Binder variants against Coenzyme PQQ synthesis protein D

Target sequence: MEQKINIKNTYCQSEDVVAREIHGEFIIIPITSGIGDLEDELYTLNETGKNIWDRLDGKKSLKEIAMELSKEFDAPLEEIEKDVAGLTEELLVRRIVLEV

Starting minibinder sequence: SYENMSPEEIVKAFKKIFENKSDEEIIESMKEILKEAKPPARKAALWLLHWLIKRMPIERAKKMVEIYEYLKEIDKEFGEKWLKKYKKYIKENQ

Structure prediction before any mutation:
Amino acid sequence: MEQKINIKNTYCQSEDVVAREIHGEFIIIPITSGIGDLEDELYTLNETGKNIWDRLDGKKSLKEIAMELSKEFDAPLEEIEKDVAGLTEELLVRRIVLEV
Amino acid sequence: SYENMSPEEIVKAFKKIFENKSDEEIIESMKEILKEAKPPARKAALWLLHWLIKRMPIERAKKMVEIYEYLKEIDKEFGEKWLKKYKKYIKENQ
């Protein structure tokens, strides 16, 4: 019941993964025990996901990230907020990102 | 030598190996990584290998079994886990 995303909170990339673009796909590779061990697939990001990922720096809130992306891509803020929150929740459950 | 490479360095080296070497050379390079690399780098290389296996022709993917059998020889528990994952994929996709 906890671990829900709060758009006003700050999240950062885990140090327990390596992220790389390979063959046109951006993949997140776990490097420590306990991350991804039960998964059959690596987590991959599309271009929108990569733009969100690049901003998960432990300094910007999800709302600030959404505002930056909304301006940069001239897209509705509400729609971007859903994308940012949804992706971050998926990454948080997988321990690929951490709440700061 | 792979012994002192970080996980990020191993991922970069692995990418170059896979793009520029024959399957036999890839297998041997991967064995060297598994033997020499520290645990975080080994895990990164194994995940990358698994990811690439799913993106190659199945007959090529079957050749890579030798890498997983080698892992089992050098680290039985870890190797059995990865070999099981690999064999499941091969069985479901042949």

All structures and binding effects described here are computed predictions, not laboratory measurements.

1. The starting design serves as the reference, and the replacement is H to E at position 50, in helix 3. Binder H50 hydrogen bonds to the backbone of target D40. Predicted direction for binding: sharply downward. The mutant cannot be placed reliably on the target. A likely reason is that glutamate cannot donate a hydrogen bond as histidine can, and brings negative charge to an acidic loop. The reference stands.

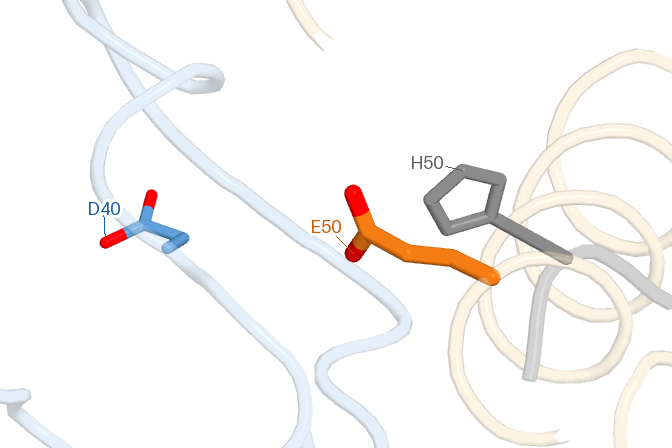
H to E at position 50 beside target D40, with the old side chain gray, the new one orange and target residues blue. Each close-up shows one of several predicted models, with close polar atoms joined by dashes; some don't hold up in repeat predictions, and the text doesn't count them.

2. This mutant has P to I at position 40, in helix 3, where the proline rests against target I31. The predicted binding call is a loss, and H50's helix keeps its proline. The modelled complex is too uncertain to explain why, but a larger hydrophobic side chain is evidently not enough here.

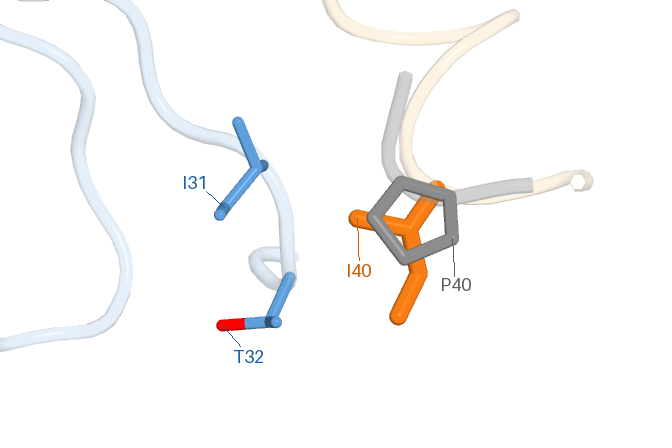
P to I at position 40, with target I31 and T32.

3. The replacement is K to T at position 54, in helix 3. Binder K54 lies against target E41, forms a salt bridge with it and hydrogen bonds to the target D40 backbone. With threonine, the binder is predicted to bind about as well as before. T54 only grazes target E41, while binder H50 switches its hydrogen bond to that residue and binder W47 gains target D37 and L38. These shifts may offset the polar contacts lost here and at binder K43 and K85. The reference keeps K54.

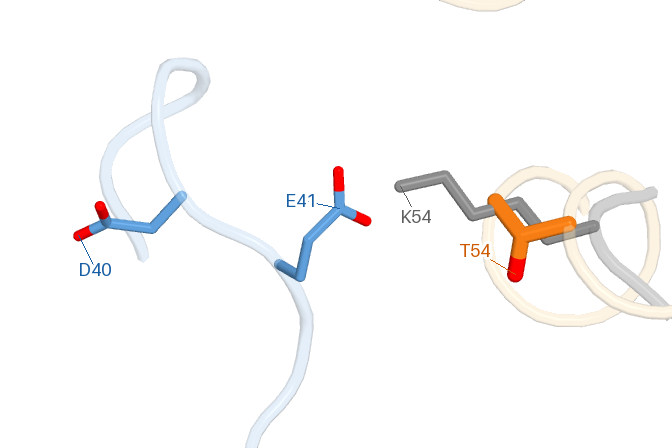
K to T at position 54, with target D40 and E41.

4. This mutant combines P to M at position 40 with K to N at position 54. The proline touches target I31, and the lysine holds target D40 and E41. Expected direction for binding: steeply downward. No dependable bound arrangement emerges, and the loss cannot be assigned to either replacement alone. Neither is kept.

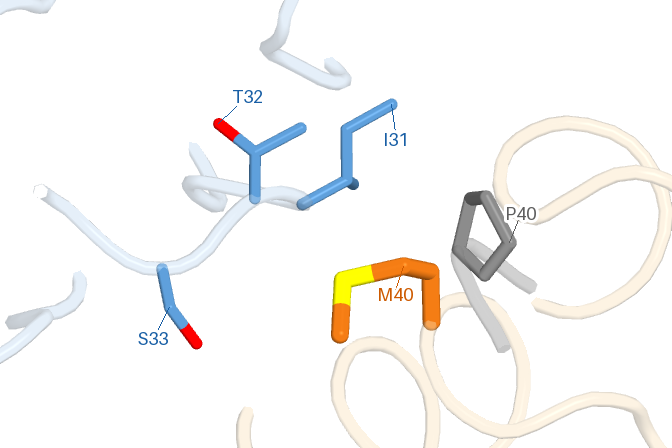
P to M at position 40, with target I31, T32 and S33.

5. The replacement is K to F at position 54, at the lysine paired with target E41. The computed binding call is a large loss, and the binder's placement becomes uncertain. Since threonine is tolerated, losing the salt bridge is an unlikely explanation by itself. More probably, a bulky aromatic ring suits this acidic loop poorly. K54 stays.

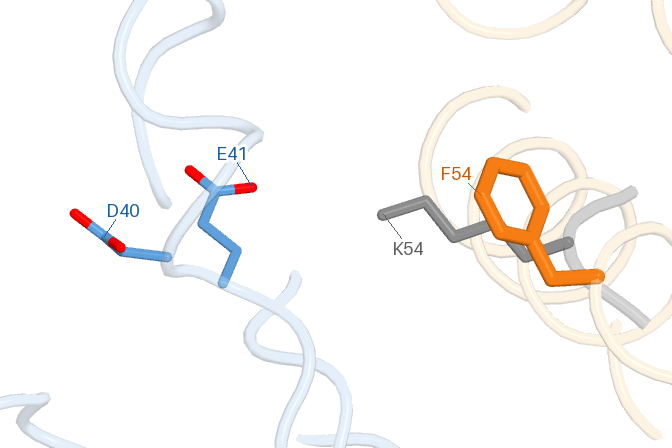
K to F at position 54, with target D40 and E41.

6. This mutant has A to G at position 44, in helix 3, where the alanine lightly touches target I29, P30 and I31. With glycine, the binder is predicted to bind far worse, and its contacts cannot be read reliably. Glycine removes a methyl group and favors helices less, so it may loosen both the local fit and the helix. A44 stays.

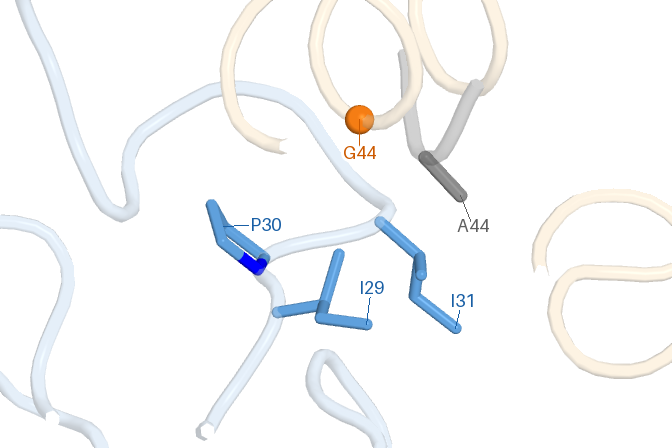
A to G at position 44, with target I29, P30 and I31.

7. The replacements are K to Y at position 12, in helix 1, and A to L at position 44. Binder K12 sits near the similarly charged target R20, and A44 brushes target I29 through I31. Predicted direction for binding: downward. With no trustworthy model of the complex and two simultaneous changes, the cause is unresolved. The reference is unchanged.

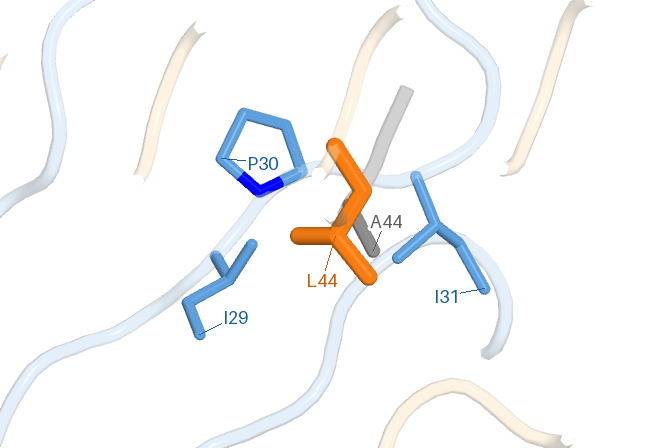
A to L at position 44, with target I29, P30 and I31.

8. This mutant has K to D at position 12, where the lysine's positive charge lies close to target R20. The predicted binding call is a large gain. Binder D12 settles against R20 in a salt bridge, so the likely cause is repulsion turned into attraction. Elsewhere, binder W47 gains target I29, while binder K43 loses target P30 and a hydrogen bond to the target I35 backbone. This mutant becomes the reference.

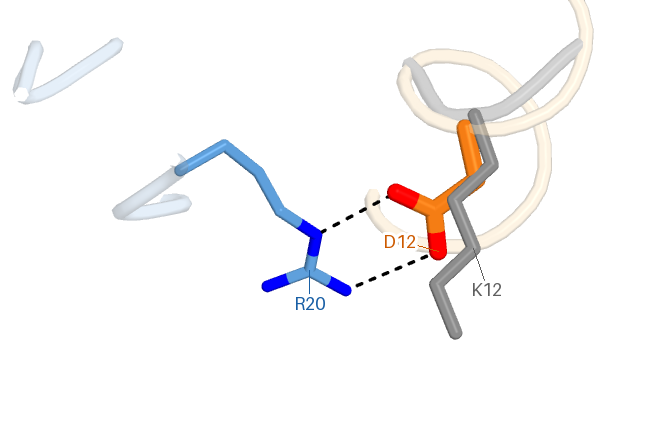
K to D at position 12, with target R20.

9. The replacement is K to E at position 85, in helix 5. In the reference, this lysine just reaches target E39 and D40. With glutamate, the binder is expected to bind worse. E85 contacts target L38, but its negative charge is probably unwelcome beside the acidic residues of that loop. K85 stays.

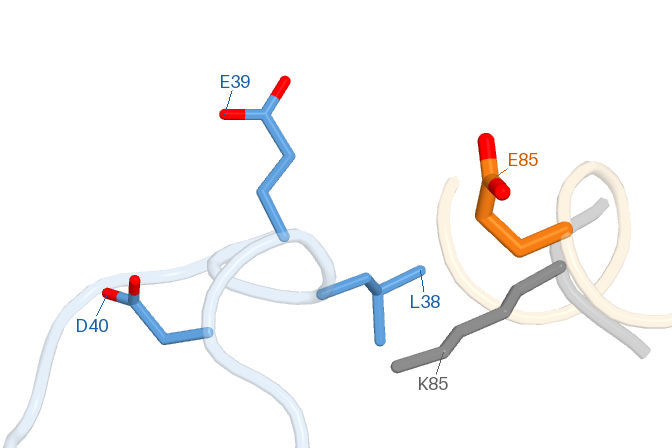
K to E at position 85, with target L38, E39 and D40.

10. This mutant has P to K at position 40, at the proline that meets target I31. Computed direction for binding: upward. Binder K40 keeps that contact, adds target T32 and forms a salt bridge with target D16, while binder K85 closes against target D40. Lysine offers an aliphatic stem with a charged tip, which may explain why it fares better than isoleucine. This is the new reference, carrying D12 and K40.

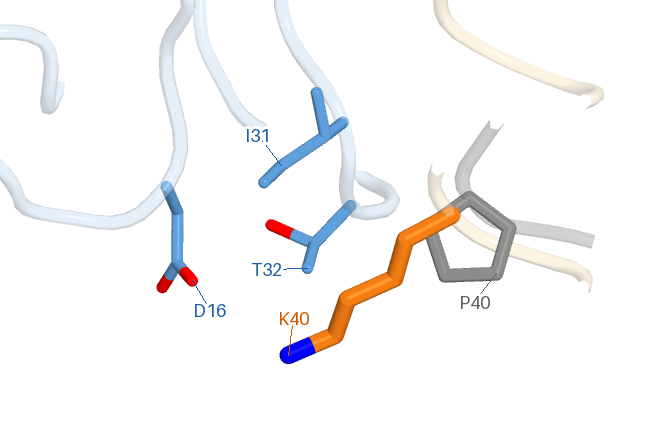
P to K at position 40, with target D16, I31 and T32.

11. The replacement is K to R at position 85, where the lysine now lies against target D40 in a salt bridge. The predicted binding call is essentially no change. R85 makes the same contacts, suggesting that positive charge matters more here than the shape carrying it. The reference keeps K85.

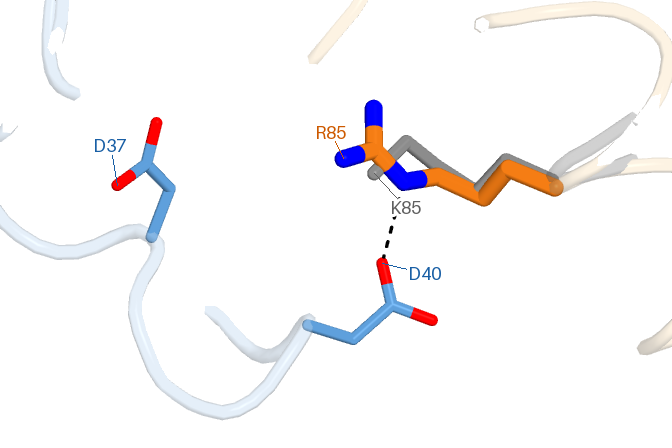
K to R at position 85, with target D37 and D40.

12. This mutant combines V to W at position 11, in helix 1, with H to N at position 50. Binder V11 fits against target strand residues V18 and I29, and H50 has only marginal contact with target D40. With this pair, the binder is predicted to bind far worse and has no well-defined position on the target. Tryptophan may overfill the valine's space, although N50 could also contribute. Neither is kept.

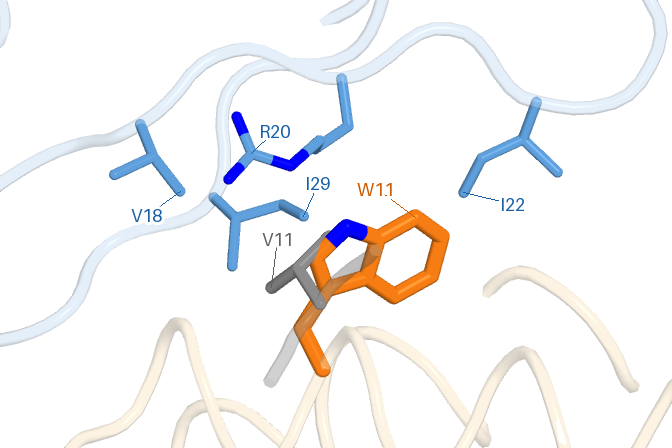
V to W at position 11, with target V18, R20, I22 and I29.

13. The replacements are K to H at position 15, in helix 1, and W to K at position 51, in helix 3. Binder K15 touches target I22 and hydrogen bonds to the target E21 backbone. Binder W51 covers target I22, E25, I27 and L42. Predicted direction for binding: strongly downward. No reliable complex results. Exchanging a broad ring for a charge on a largely hydrophobic patch is a plausible cause, but it is not isolated. The reference stands.

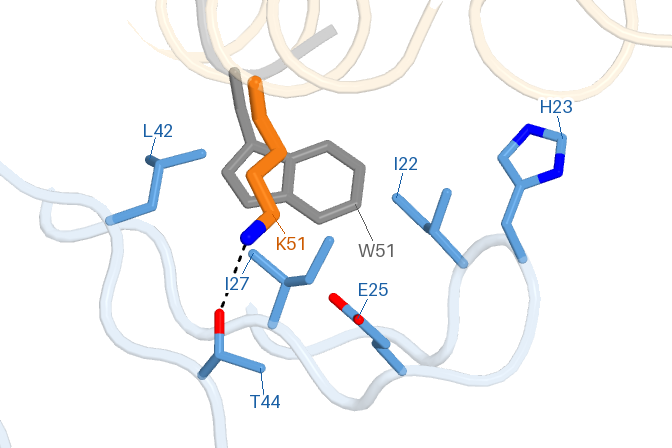
W to K at position 51, with target I22, H23, E25, I27, L42 and T44.

14. This mutant has E to D at position 8 and E to L at position 19, both in helix 1. Binder E8 lies against target V18 and R20, and E19 skims target H23. The computed binding call is a loss. D8 keeps both partners and adds a salt bridge to R20, while L19 makes no lasting contact. Binder W51 gains target H23, but binder D12, F18 and K85 lose packing against target R20, H23 and D40, respectively. Those losses may outweigh the new bridge, though neither replacement can be singled out. Both are dropped.

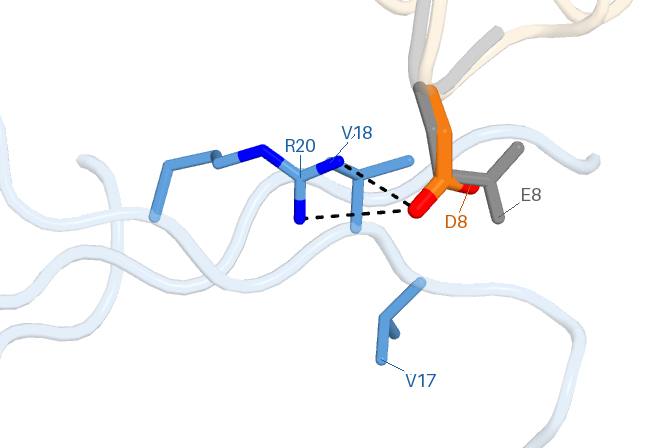
E to D at position 8, with target V17, V18 and R20.

15. The replacements are K to L at position 43, in helix 3, and F to K at position 78, in helix 5. Binder K43 contacts target I31 and T32 and hydrogen bonds to target S33, whereas F78 has no consistent target partner. With this pair, the binder is predicted to bind better. L43 keeps I31 and T32 without the hydrogen bond, K78 still has no partner, and binder K40 loses target T32. The contacts do not explain the gain. Leucine may suit target I31 better, or K78 may act through the binder's own fold. Both enter the reference.

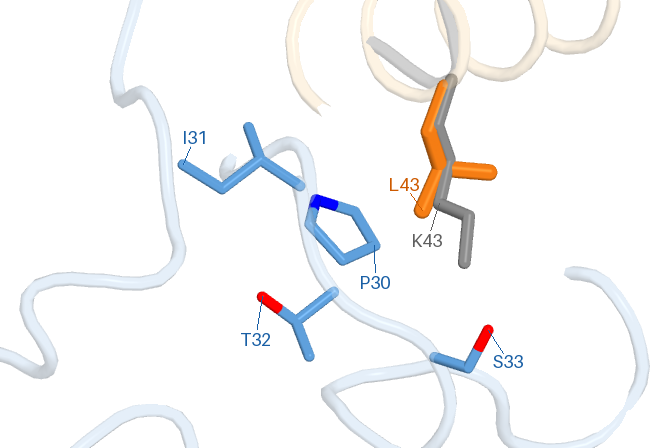
K to L at position 43, with target P30, I31, T32 and S33.

16. This mutant has A to L at position 44 alone, where the alanine sits at the edge of contact with target I29, P30 and I31. Expected direction for binding: downward. L44 reaches target V18, I29 and I31, but binder V11 trades V18 and I29 for target I22, and binder D12 loses its salt bridge to target R20. Leucine appears to crowd helix 1 out of position. Given the glycine result, alanine seems well sized for this space, and it stays.

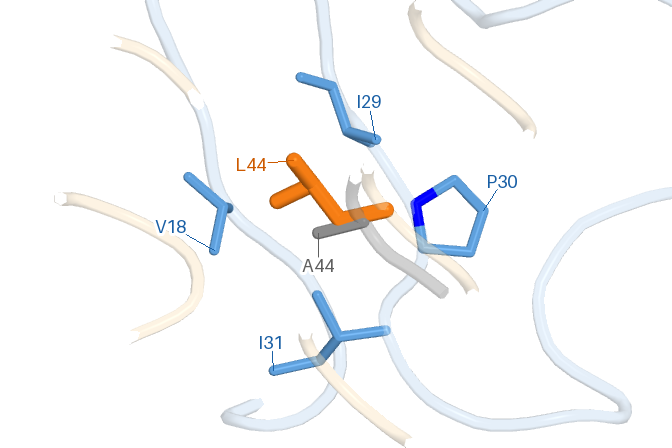
A to L at position 44, with target V18, I29, P30 and I31.

17. The replacements are E to Y at position 19 and R to K at position 55, in helix 3. Binder E19 grazes target H23, and R55 forms a salt bridge with target E25. The predicted binding call is no appreciable change. Y19 lies against target I22 and H23 as binder F18 loses H23, and K55 preserves the bridge. This may amount to an even exchange of contacts. Neither is carried forward.

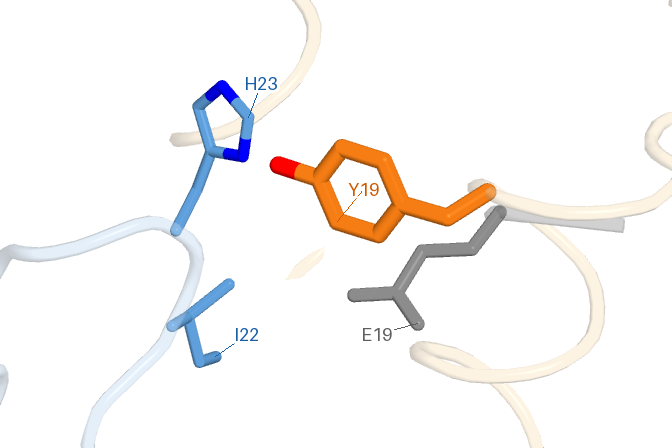
E to Y at position 19, with target I22 and H23.

18. This mutant has L to K at position 43 and W to R at position 47, both in helix 3. Binder L43 touches target I31 and T32, and W47 spans target P30, D37, D40 and L42. With these two, the binder is expected to bind worse. K43 regains its hydrogen bond to target S33. R47 contacts target I29 and P30 and hydrogen bonds to the P30 backbone, while binder H50 and K54 lose their bonds to the target D40 backbone. The tryptophan may help seat that loop, but restoring K43 could also contribute to the loss. The reference stands.

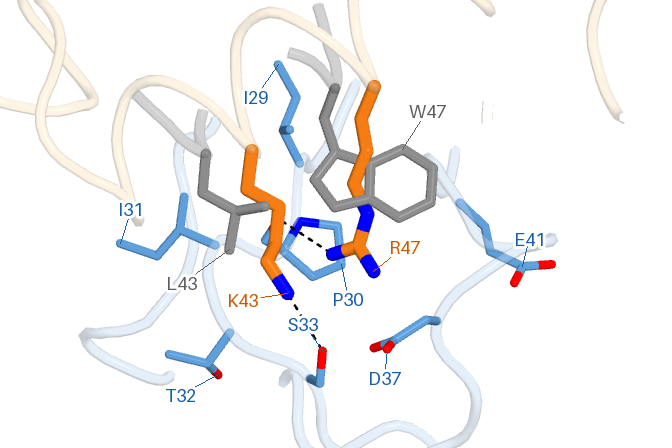
W to R at position 47 and L to K at position 43, with target I29, P30, I31, T32, S33, D37 and E41.

19. The replacement is K to E at position 15, where the lysine touches target I22 and hydrogen bonds to the target E21 backbone. Predicted direction for binding: essentially none. E15 only brushes target H23, and binder E8 and F18 lose contact with target R20 and H23, respectively. The lysine's contacts therefore seem dispensable, although the reference keeps K15.

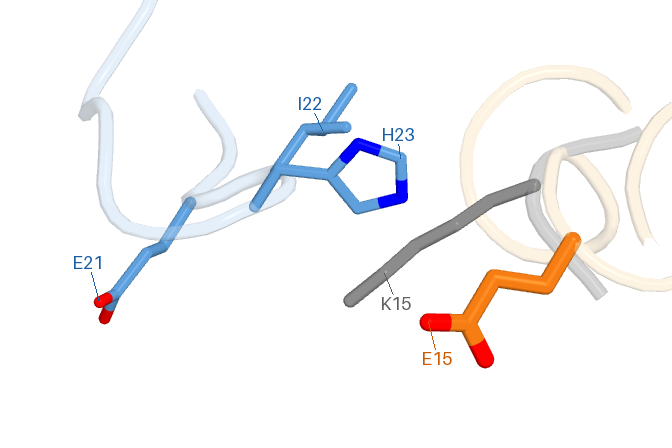
K to E at position 15, with target E21, I22 and H23.

The best design overall is mutant 15, which is predicted to bind far better than the start and has a confidently modelled interface. It carries K to D at position 12, P to K at position 40, K to L at position 43 and F to K at position 78.

Final sequence: SYENMSPEEIVDAFKKIFENKSDEEIIESMKEILKEAKPKARLAALWLLHWLIKRMPIERAKKMVEIYEYLKEIDKEKGEKWLKKYKKYIKENQ

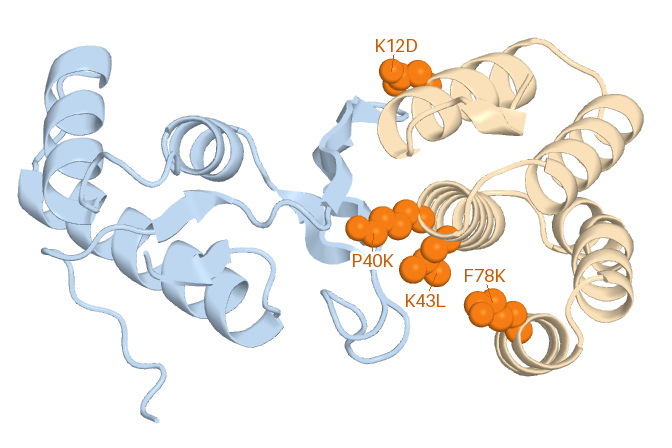
The whole final complex, with the target pale blue, the binder pale orange and the side chains that differ from the start as orange spheres.

The predictions favor a closely fitted hydrophobic center bordered by complementary charges. In the center, binder V11 meets target V18 and I29, while binder W47, L48 and W51 together cover target I22, I27, I29, P30 and L42. Mutants that enlarge V11 or exchange either tryptophan for a charged residue lose predicted binding, although each also carries a second replacement. Binder position 44 favors alanine over both glycine and leucine. Leucine at position 43, beside target I31, is supported only together with K78.

Around the border, the clearest predicted preference is for aspartate at binder position 12, opposite target R20. Position 40 favors lysine over proline or isoleucine, though its salt bridge to target D16 does not persist in the final model. Lysine and arginine both appear to serve at position 85, facing target D40, and at position 55, facing target E25. Position 54 accepts lysine or the small, polar threonine. Along the target's acidic loop, the predictions favor keeping binder H50 and avoiding both glutamate at positions 50 and 85 and a bulky aromatic ring at position 54.